Q: The target is an anti-sigma B factor antagonist from Streptosporangiaceae, and the binder is an 82-residue minibinder.

Target: MSTLVHFVTHATGEHAELAVHGEIDASNTALLHDAIQQAVHGGRAVLVIDLTAITYLDSAGINTLFRIHRDLTRTGVELHLVAPVGCCSRYALNLVCAQRLVPIHDSRPELRSLPVARASGAAART

Starting design: SSFKEKIKEEREEKEFERFIKEFKEQNKEFRKAAEKNPSEEELLEAIQELLEIVDPIQRFLKKFENSEAKKEFMKELDEFLD

Backbone model:
């Protein structure tokens, strides 16, 4: 039984959050993809993926995050990563300078520090 | 035996150090290229080159997770990456 990874989903008022625990490699990137699709199902404009509890992250996992970023951007969802300095996920992301492509934070960002939903339909839906 | 284990550990540490040296060289070249205002496509291509050396490094870090070698590598990376 694969117990290498598990996910905790939480939604705050203006953004969805997904915490990832354990190890990500080629054997389970499909599970990561599915968890992200479920997290964004509610139609929020921002997704925060919290990688603080990751203990292993390789090129397959990093490529999956990049592909997800592209797909979410195309649908109007902005992706942010949490990977504190000193944790395993931060080192893995730093090895490939991932901050050049995807915002990386030390902690979950405050609502005011995230992108405002543009004059798109996001705010009009409330 | 303990002697054979010590020789194996020293060999693996030297192999790890070679990967770190290669990573530092490629990362320096990436940073120079990134300063030239590359297109997103050029940046993704350059990142793919860095990704080729991620897996060996991550496998060794996982293997040595409670070792002084891992501690020294993480400190060295912090100094290199800012």

How does the starting design sit?

A: Its second helix supplies most contacts. Binder Ile47, Leu50, Leu51 and Ile57 cover a hydrophobic patch that includes target Phe66, Leu95 and Val96, while binder Asp55 hydrogen-bonds to target Ser59. The first helix touches target Leu95 and Cys97, and the third lies against target Tyr91. All structures and outcomes here are computed, and none has been confirmed by experiment.

Q: What happens with phenylalanine in place of Ile47, methionine in place of Leu51 and serine in place of Asp55, all on the binder's second helix?

A: This variant is predicted to impair binding severely. The original residues cover target Ile62, Phe66, Val96 and Leu101 and hydrogen-bond to target Ser59. The altered binder cannot be placed reliably, so its contacts offer no explanation.

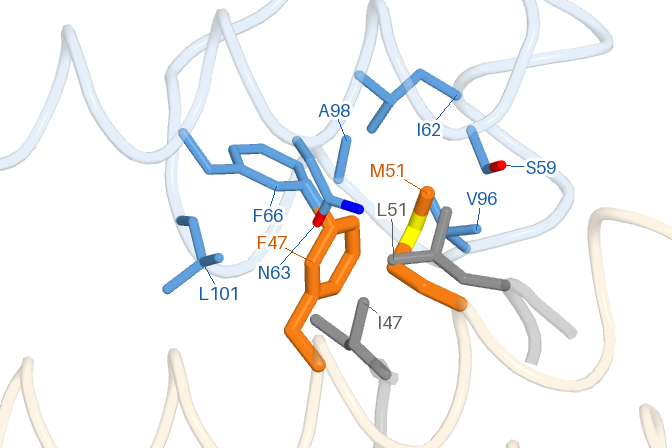
Phenylalanine in place of Ile47 and methionine in place of Leu51 near target Ile62, Phe66 and Val96, with old side chains gray, new ones orange and target residues blue. Here and below, any dashes link polar atoms that lie close in one sampled model; some don't hold up in repeat predictions, and the text doesn't count them.

Q: What about histidine in place of Phe23, on the first helix?

A: That is predicted to improve binding greatly, and it becomes the best design so far. Phe23 rests on target Leu95, whereas histidine has no lasting contact. The benefit seems indirect: although a few other contacts go, binder Arg31 now hydrogen-bonds to the backbone of target Asn94 and Leu95 and lies against target Cys97.

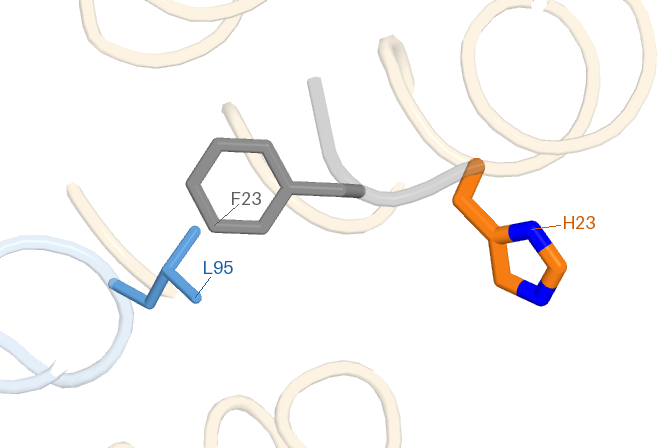
Histidine in place of Phe23, with target Leu95.

Q: Keeping His23, suppose we add phenylalanine in place of Ile47, histidine in place of Gln48 and lysine in place of Arg59?

A: The combination is predicted to be harmful. Phenylalanine adds target Val96 and Cys97 to isoleucine's partners, histidine loses a faint contact with target Asn63, and lysine stays on target Tyr56. Binder Arg31 loses one hydrogen bond, but no single change can be blamed.

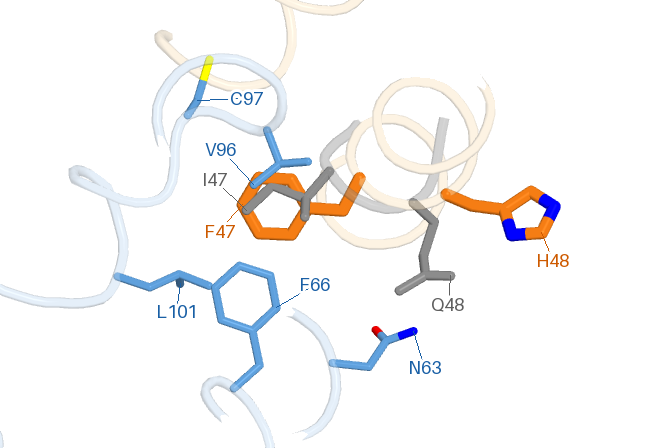
Phenylalanine in place of Ile47 and histidine in place of Gln48, near target Asn63, Phe66 and Val96.

Q: And valine in place of Arg59, with phenylalanine in place of Leu77 and methionine in place of Phe80 on the third helix?

A: Together they are predicted to impair binding. Position 77 still meets target Tyr91, but valine hardly reaches target Tyr56, and methionine gives up Phe80's contact with target Leu95. Thinner packing may be the cost.

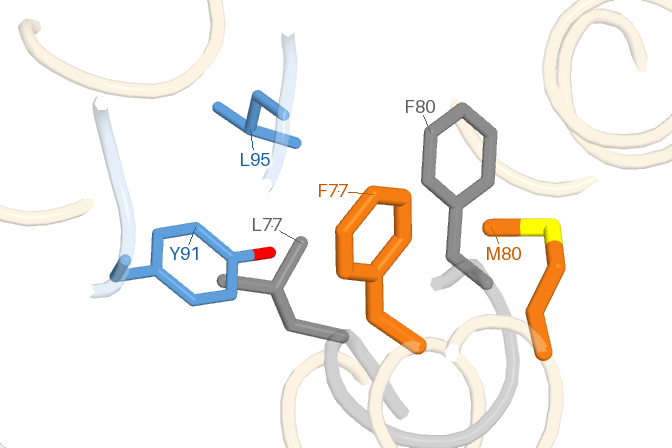
Phenylalanine in place of Leu77 and methionine in place of Phe80, with target Tyr91 and Leu95.

Q: How does the binder fare with tyrosine in place of Asp55, phenylalanine in place of Gln58 and valine in place of Leu81?

A: These changes are predicted to be very damaging, and no dependable pose emerges. Asp55 and Gln58 normally hydrogen-bond to target Ser59 and Leu57, while Leu81 touches target Tyr91, Asn94 and Leu95. Bulky rings may suit those polar sites poorly, though that is conjecture.

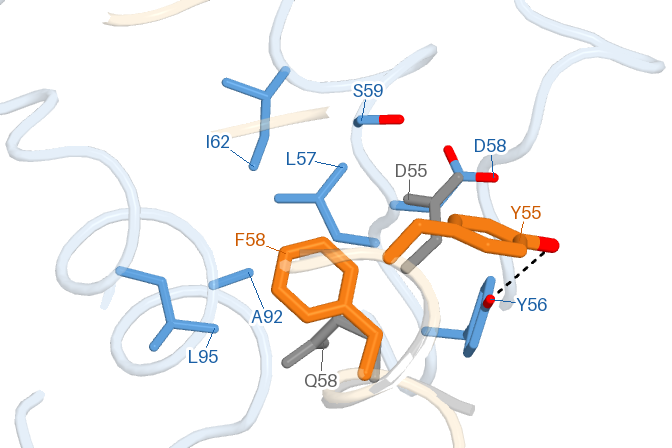
Phenylalanine in place of Gln58 and tyrosine in place of Asp55, near target Tyr56, Leu57 and Ser59.

Q: What does glutamine in place of Arg31 do on the first helix?

A: It is predicted to be harmful. Glutamine still touches target Cys97 but loses both hydrogen bonds to the backbone of target Asn94 and Leu95. Arginine's length and multiple donors probably let it reach backbone oxygens that glutamine cannot.

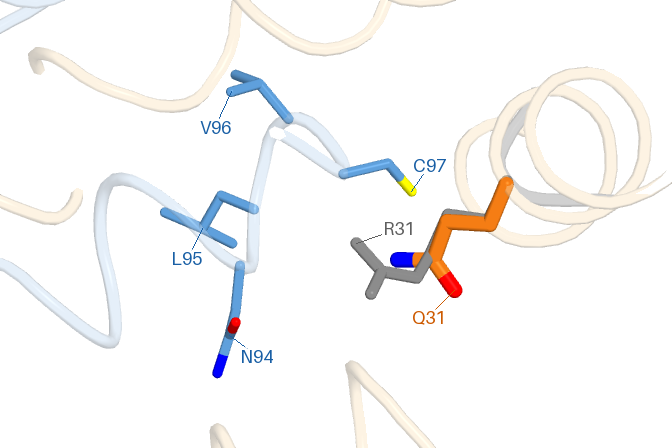
Glutamine in place of Arg31, with target Asn94, Leu95 and Cys97.

Q: And glutamate in place of Arg31?

A: Reversing the charge is predicted to impair binding. Glutamate forms a salt bridge with target Arg100, but it cannot donate arginine's hydrogen bonds to the target backbone. The new charge pair apparently does not repay that loss.

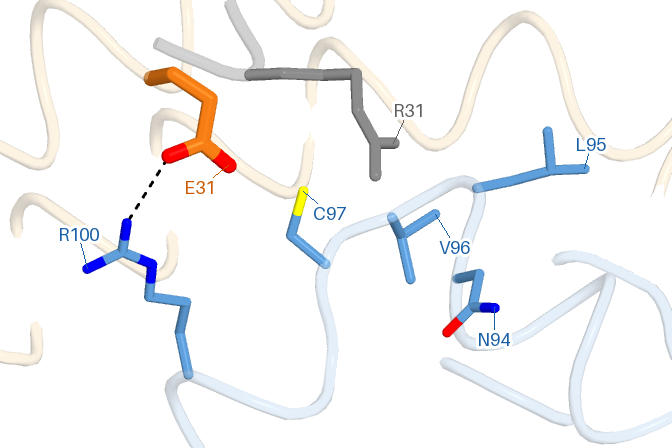
Glutamate in place of Arg31, with target Asn94, Leu95 and Arg100.

Q: What about glutamine in place of Ile47?

A: This is predicted to be tolerated, with no clear gain, so it is not adopted here. Glutamine stays on target Phe66 and trades contact with target Leu101 for hydrogen bonds to the backbone of target Val96 and Cys97. Binder Arg31 loses one bond, and the effects may cancel.

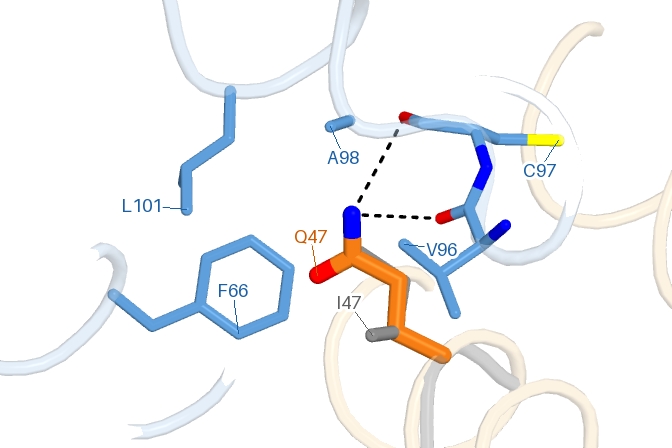
Glutamine in place of Ile47, with target Phe66, Val96 and Cys97.

Q: Suppose the binder has glutamate in place of Asp55, asparagine in place of Gln58 and methionine in place of Leu81?

A: The set is predicted to be harmless, though it is not carried forward. These similar side chains preserve the hydrogen bonds to target Ser59 and Leu57 and position 81's packing, which probably explains the tolerance. Binder Lys62 loses its salt bridge to target Glu23 without evident net cost.

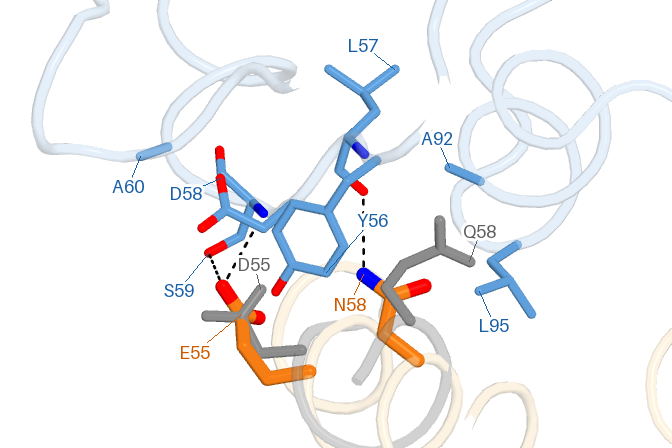
Glutamate in place of Asp55 and asparagine in place of Gln58, near target Leu57, Asp58 and Ser59.

Q: What comes of valine in place of Arg31, isoleucine in place of Leu44 and arginine in place of Lys62?

A: This variant is predicted to be strongly damaging. Position 44 keeps its contact with target Leu101, and position 62 keeps target Glu23 and Tyr56. Valine retains none of Arg31's contacts, making it the likeliest cause, although it is not tested alone.

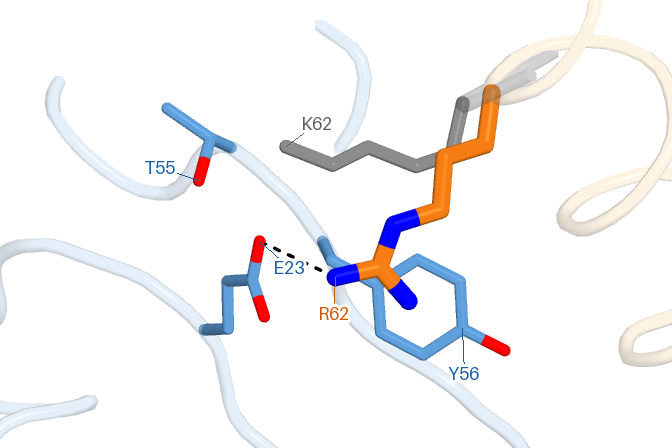
Arginine in place of Lys62, with target Glu23 and Tyr56.

Q: And alanine in place of Asp55, by itself?

A: That one change is predicted to impair binding sharply. Aspartate hydrogen-bonds to both the backbone and side chain of target Ser59, whereas alanine only grazes target Tyr56 and Asp58. Those bonds seem to outweigh any repulsion from target Asp58, consistent with glutamate keeping them in a tolerated variant.

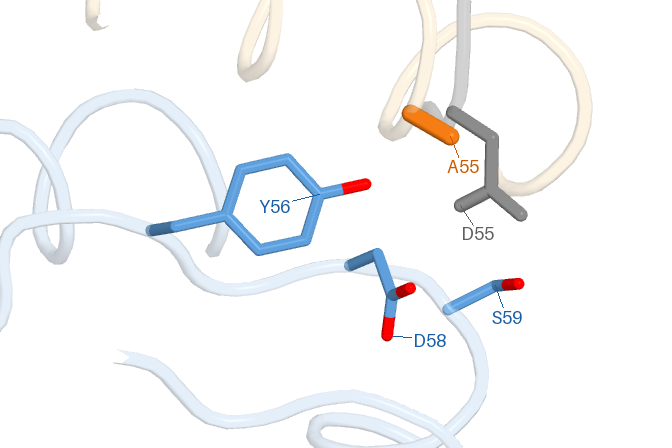
Alanine in place of Asp55, with target Tyr56, Asp58 and Ser59.

Q: How about serine in place of Arg31, methionine in place of Ile47 and valine in place of Ile57?

A: They are predicted to be harmful together. Methionine extends position 47's contacts to target Ala98 and Arg100, and valine stays on target Leu95. Serine has no stable hold on the target, so losing Arg31's hydrogen bonds plausibly outweighs the added packing.

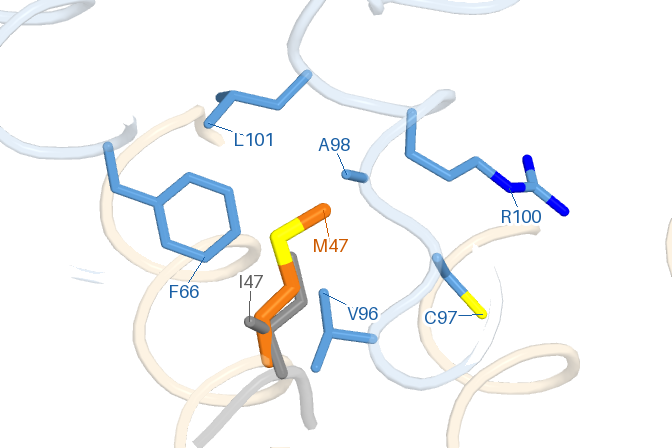
Methionine in place of Ile47, with target Phe66, Ala98, Arg100 and Leu101.

Q: What does histidine in place of Ile53 do on the second helix?

A: It is predicted to be highly damaging. Isoleucine only brushes target Leu95, and histidine makes no persistent contact. However, binder Arg31 lets go of target Asn94, Leu95 and Cys97, suggesting that Ile53 helps position the first helix.

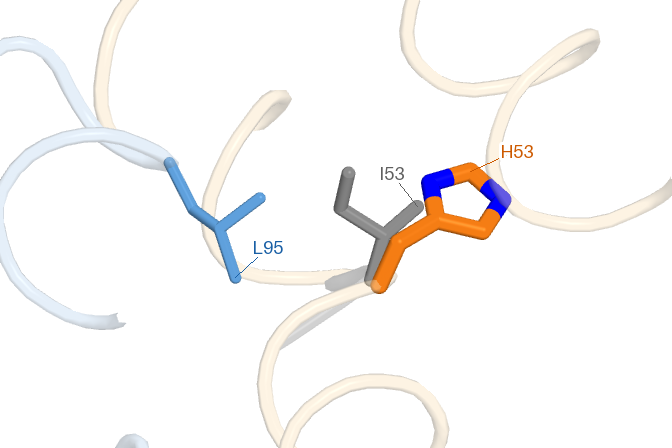
Histidine in place of Ile53, with target Leu95.

Q: And valine in place of Asn27, on the first helix?

A: The change is predicted to be harmless, and the best design so far stays as it is. Valine settles against target Leu95, which asparagine scarcely reaches. Binder Arg31 loses its bond to that same residue, perhaps offsetting the hydrophobic gain.

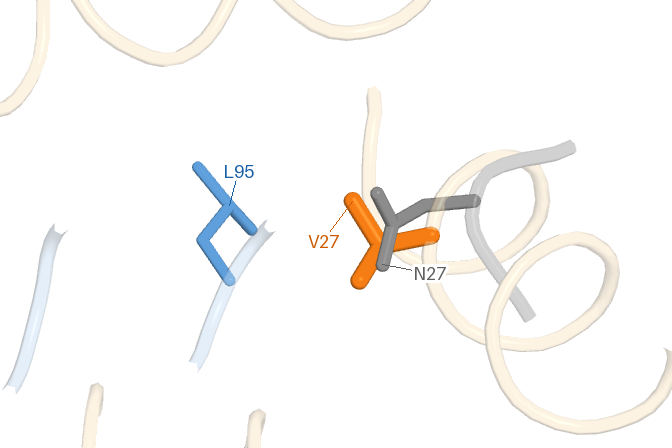
Valine in place of Asn27, with target Leu95.

Q: What about phenylalanine in place of Lys6 and leucine in place of Ile7 on the first helix, plus alanine in place of Lys75 on the third?

A: This trio is predicted to impair binding greatly. None of these positions holds the target before or after, so direct contacts do not explain it. Binder Arg31 loses its grip, possibly through a shift in the helices.

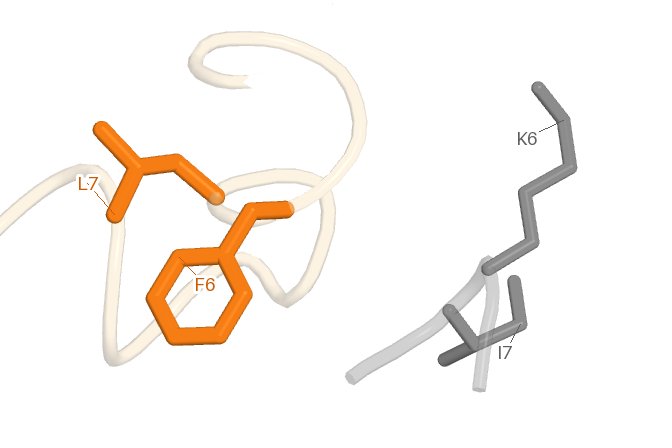
Phenylalanine in place of Lys6 and leucine in place of Ile7, with the old binder overlaid on the new pose and no target residue near enough to draw.

Q: What happens with glutamine in place of Ile47, arginine in place of Lys62 and lysine in place of Met74?

A: The combination is predicted to be advantageous, and all three join His23 in the best design so far. Gln47 keeps isoleucine's packing and adds hydrogen bonds to the backbone of target Val96 and Cys97. Arg62 preserves the salt bridge to target Glu23. Lys74, on the third helix, stays against target Tyr91 and gains a bond to the backbone of target Gly86. Glutamine alone makes little difference and the others are not isolated, so the credit belongs to the set.

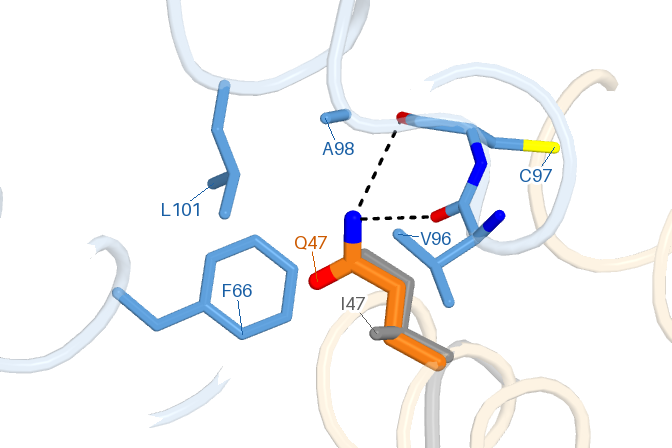
Glutamine in place of Ile47, with target Phe66, Val96, Cys97 and Leu101.

Q: On that design, how does tyrosine in place of Phe30 fare?

A: It is predicted to be damaging. Neither ring on the first helix steadily touches the target in this design. Binder Gln58 and Lys74 lose their bonds to the backbone of target Cys88 and Gly86, so the added hydroxyl may disturb how the binder sits.

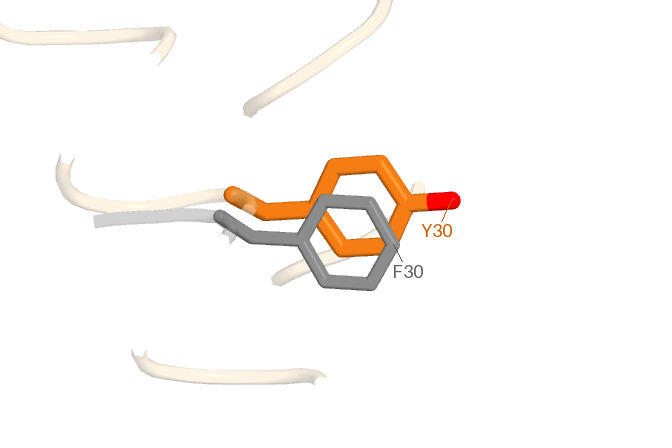
Tyrosine in place of Phe30, with no target residue near enough to draw.

Q: And glutamate in place of Arg31 in this newer design?

A: Here it is predicted to be very harmful. Glutamate again exchanges the bonds to target Asn94 and Leu95 for a salt bridge with target Arg100. Binder Asp55 and Gln58 also lose some packing, which may contribute to the larger penalty.

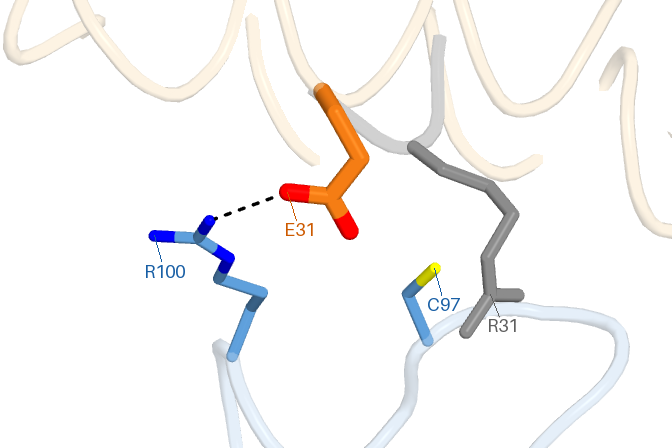
Glutamate in place of Arg31 near target Cys97 and Arg100, with the old binder overlaid on the new pose.

Q: Which design is best overall?

A: It is the binder carrying His23, Gln47, Arg62 and Lys74. Together these changes are predicted to improve binding greatly over the start, with a confidently modelled interface.

Final design: SSFKEKIKEEREEKEFERFIKEHKEQNKEFRKAAEKNPSEEELLEAQQELLEIVDPIQRFLRKFENSEAKKEFKKELDEFLD

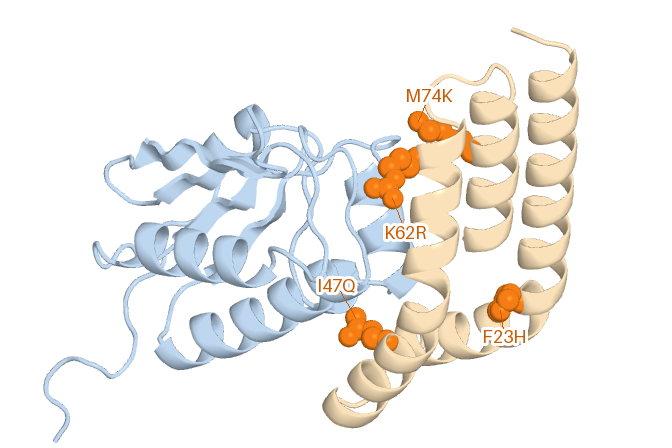
The whole final complex, with the target pale blue, the binder pale orange and side chains that differ from the start as orange spheres.

Q: So what does this target want from a binder?

A: The predictions favor hydrophobic packing combined with hydrogen bonds to the target's backbone. The clearest preferences are arginine at binder position 31, reaching target Asn94 and Leu95, and a carboxylate at position 55, engaging target Ser59. Binder Leu50, Leu51, Val54, Ile57, Leu77, Phe80 and Leu81 supply nonpolar cover around target Tyr91, Leu95 and Val96. An amide suits binder position 58, and Gln47, Arg62 and Lys74 are favored as a group.

Positions with little direct contact matter too: the predictions prefer binder His23, Phe30 and Ile53, probably because they help position other side chains. They disfavor shortening Arg31 or reversing its charge, removing the hydrogen bonds at position 55, and accepting extra packing or a new salt bridge at the expense of either anchor.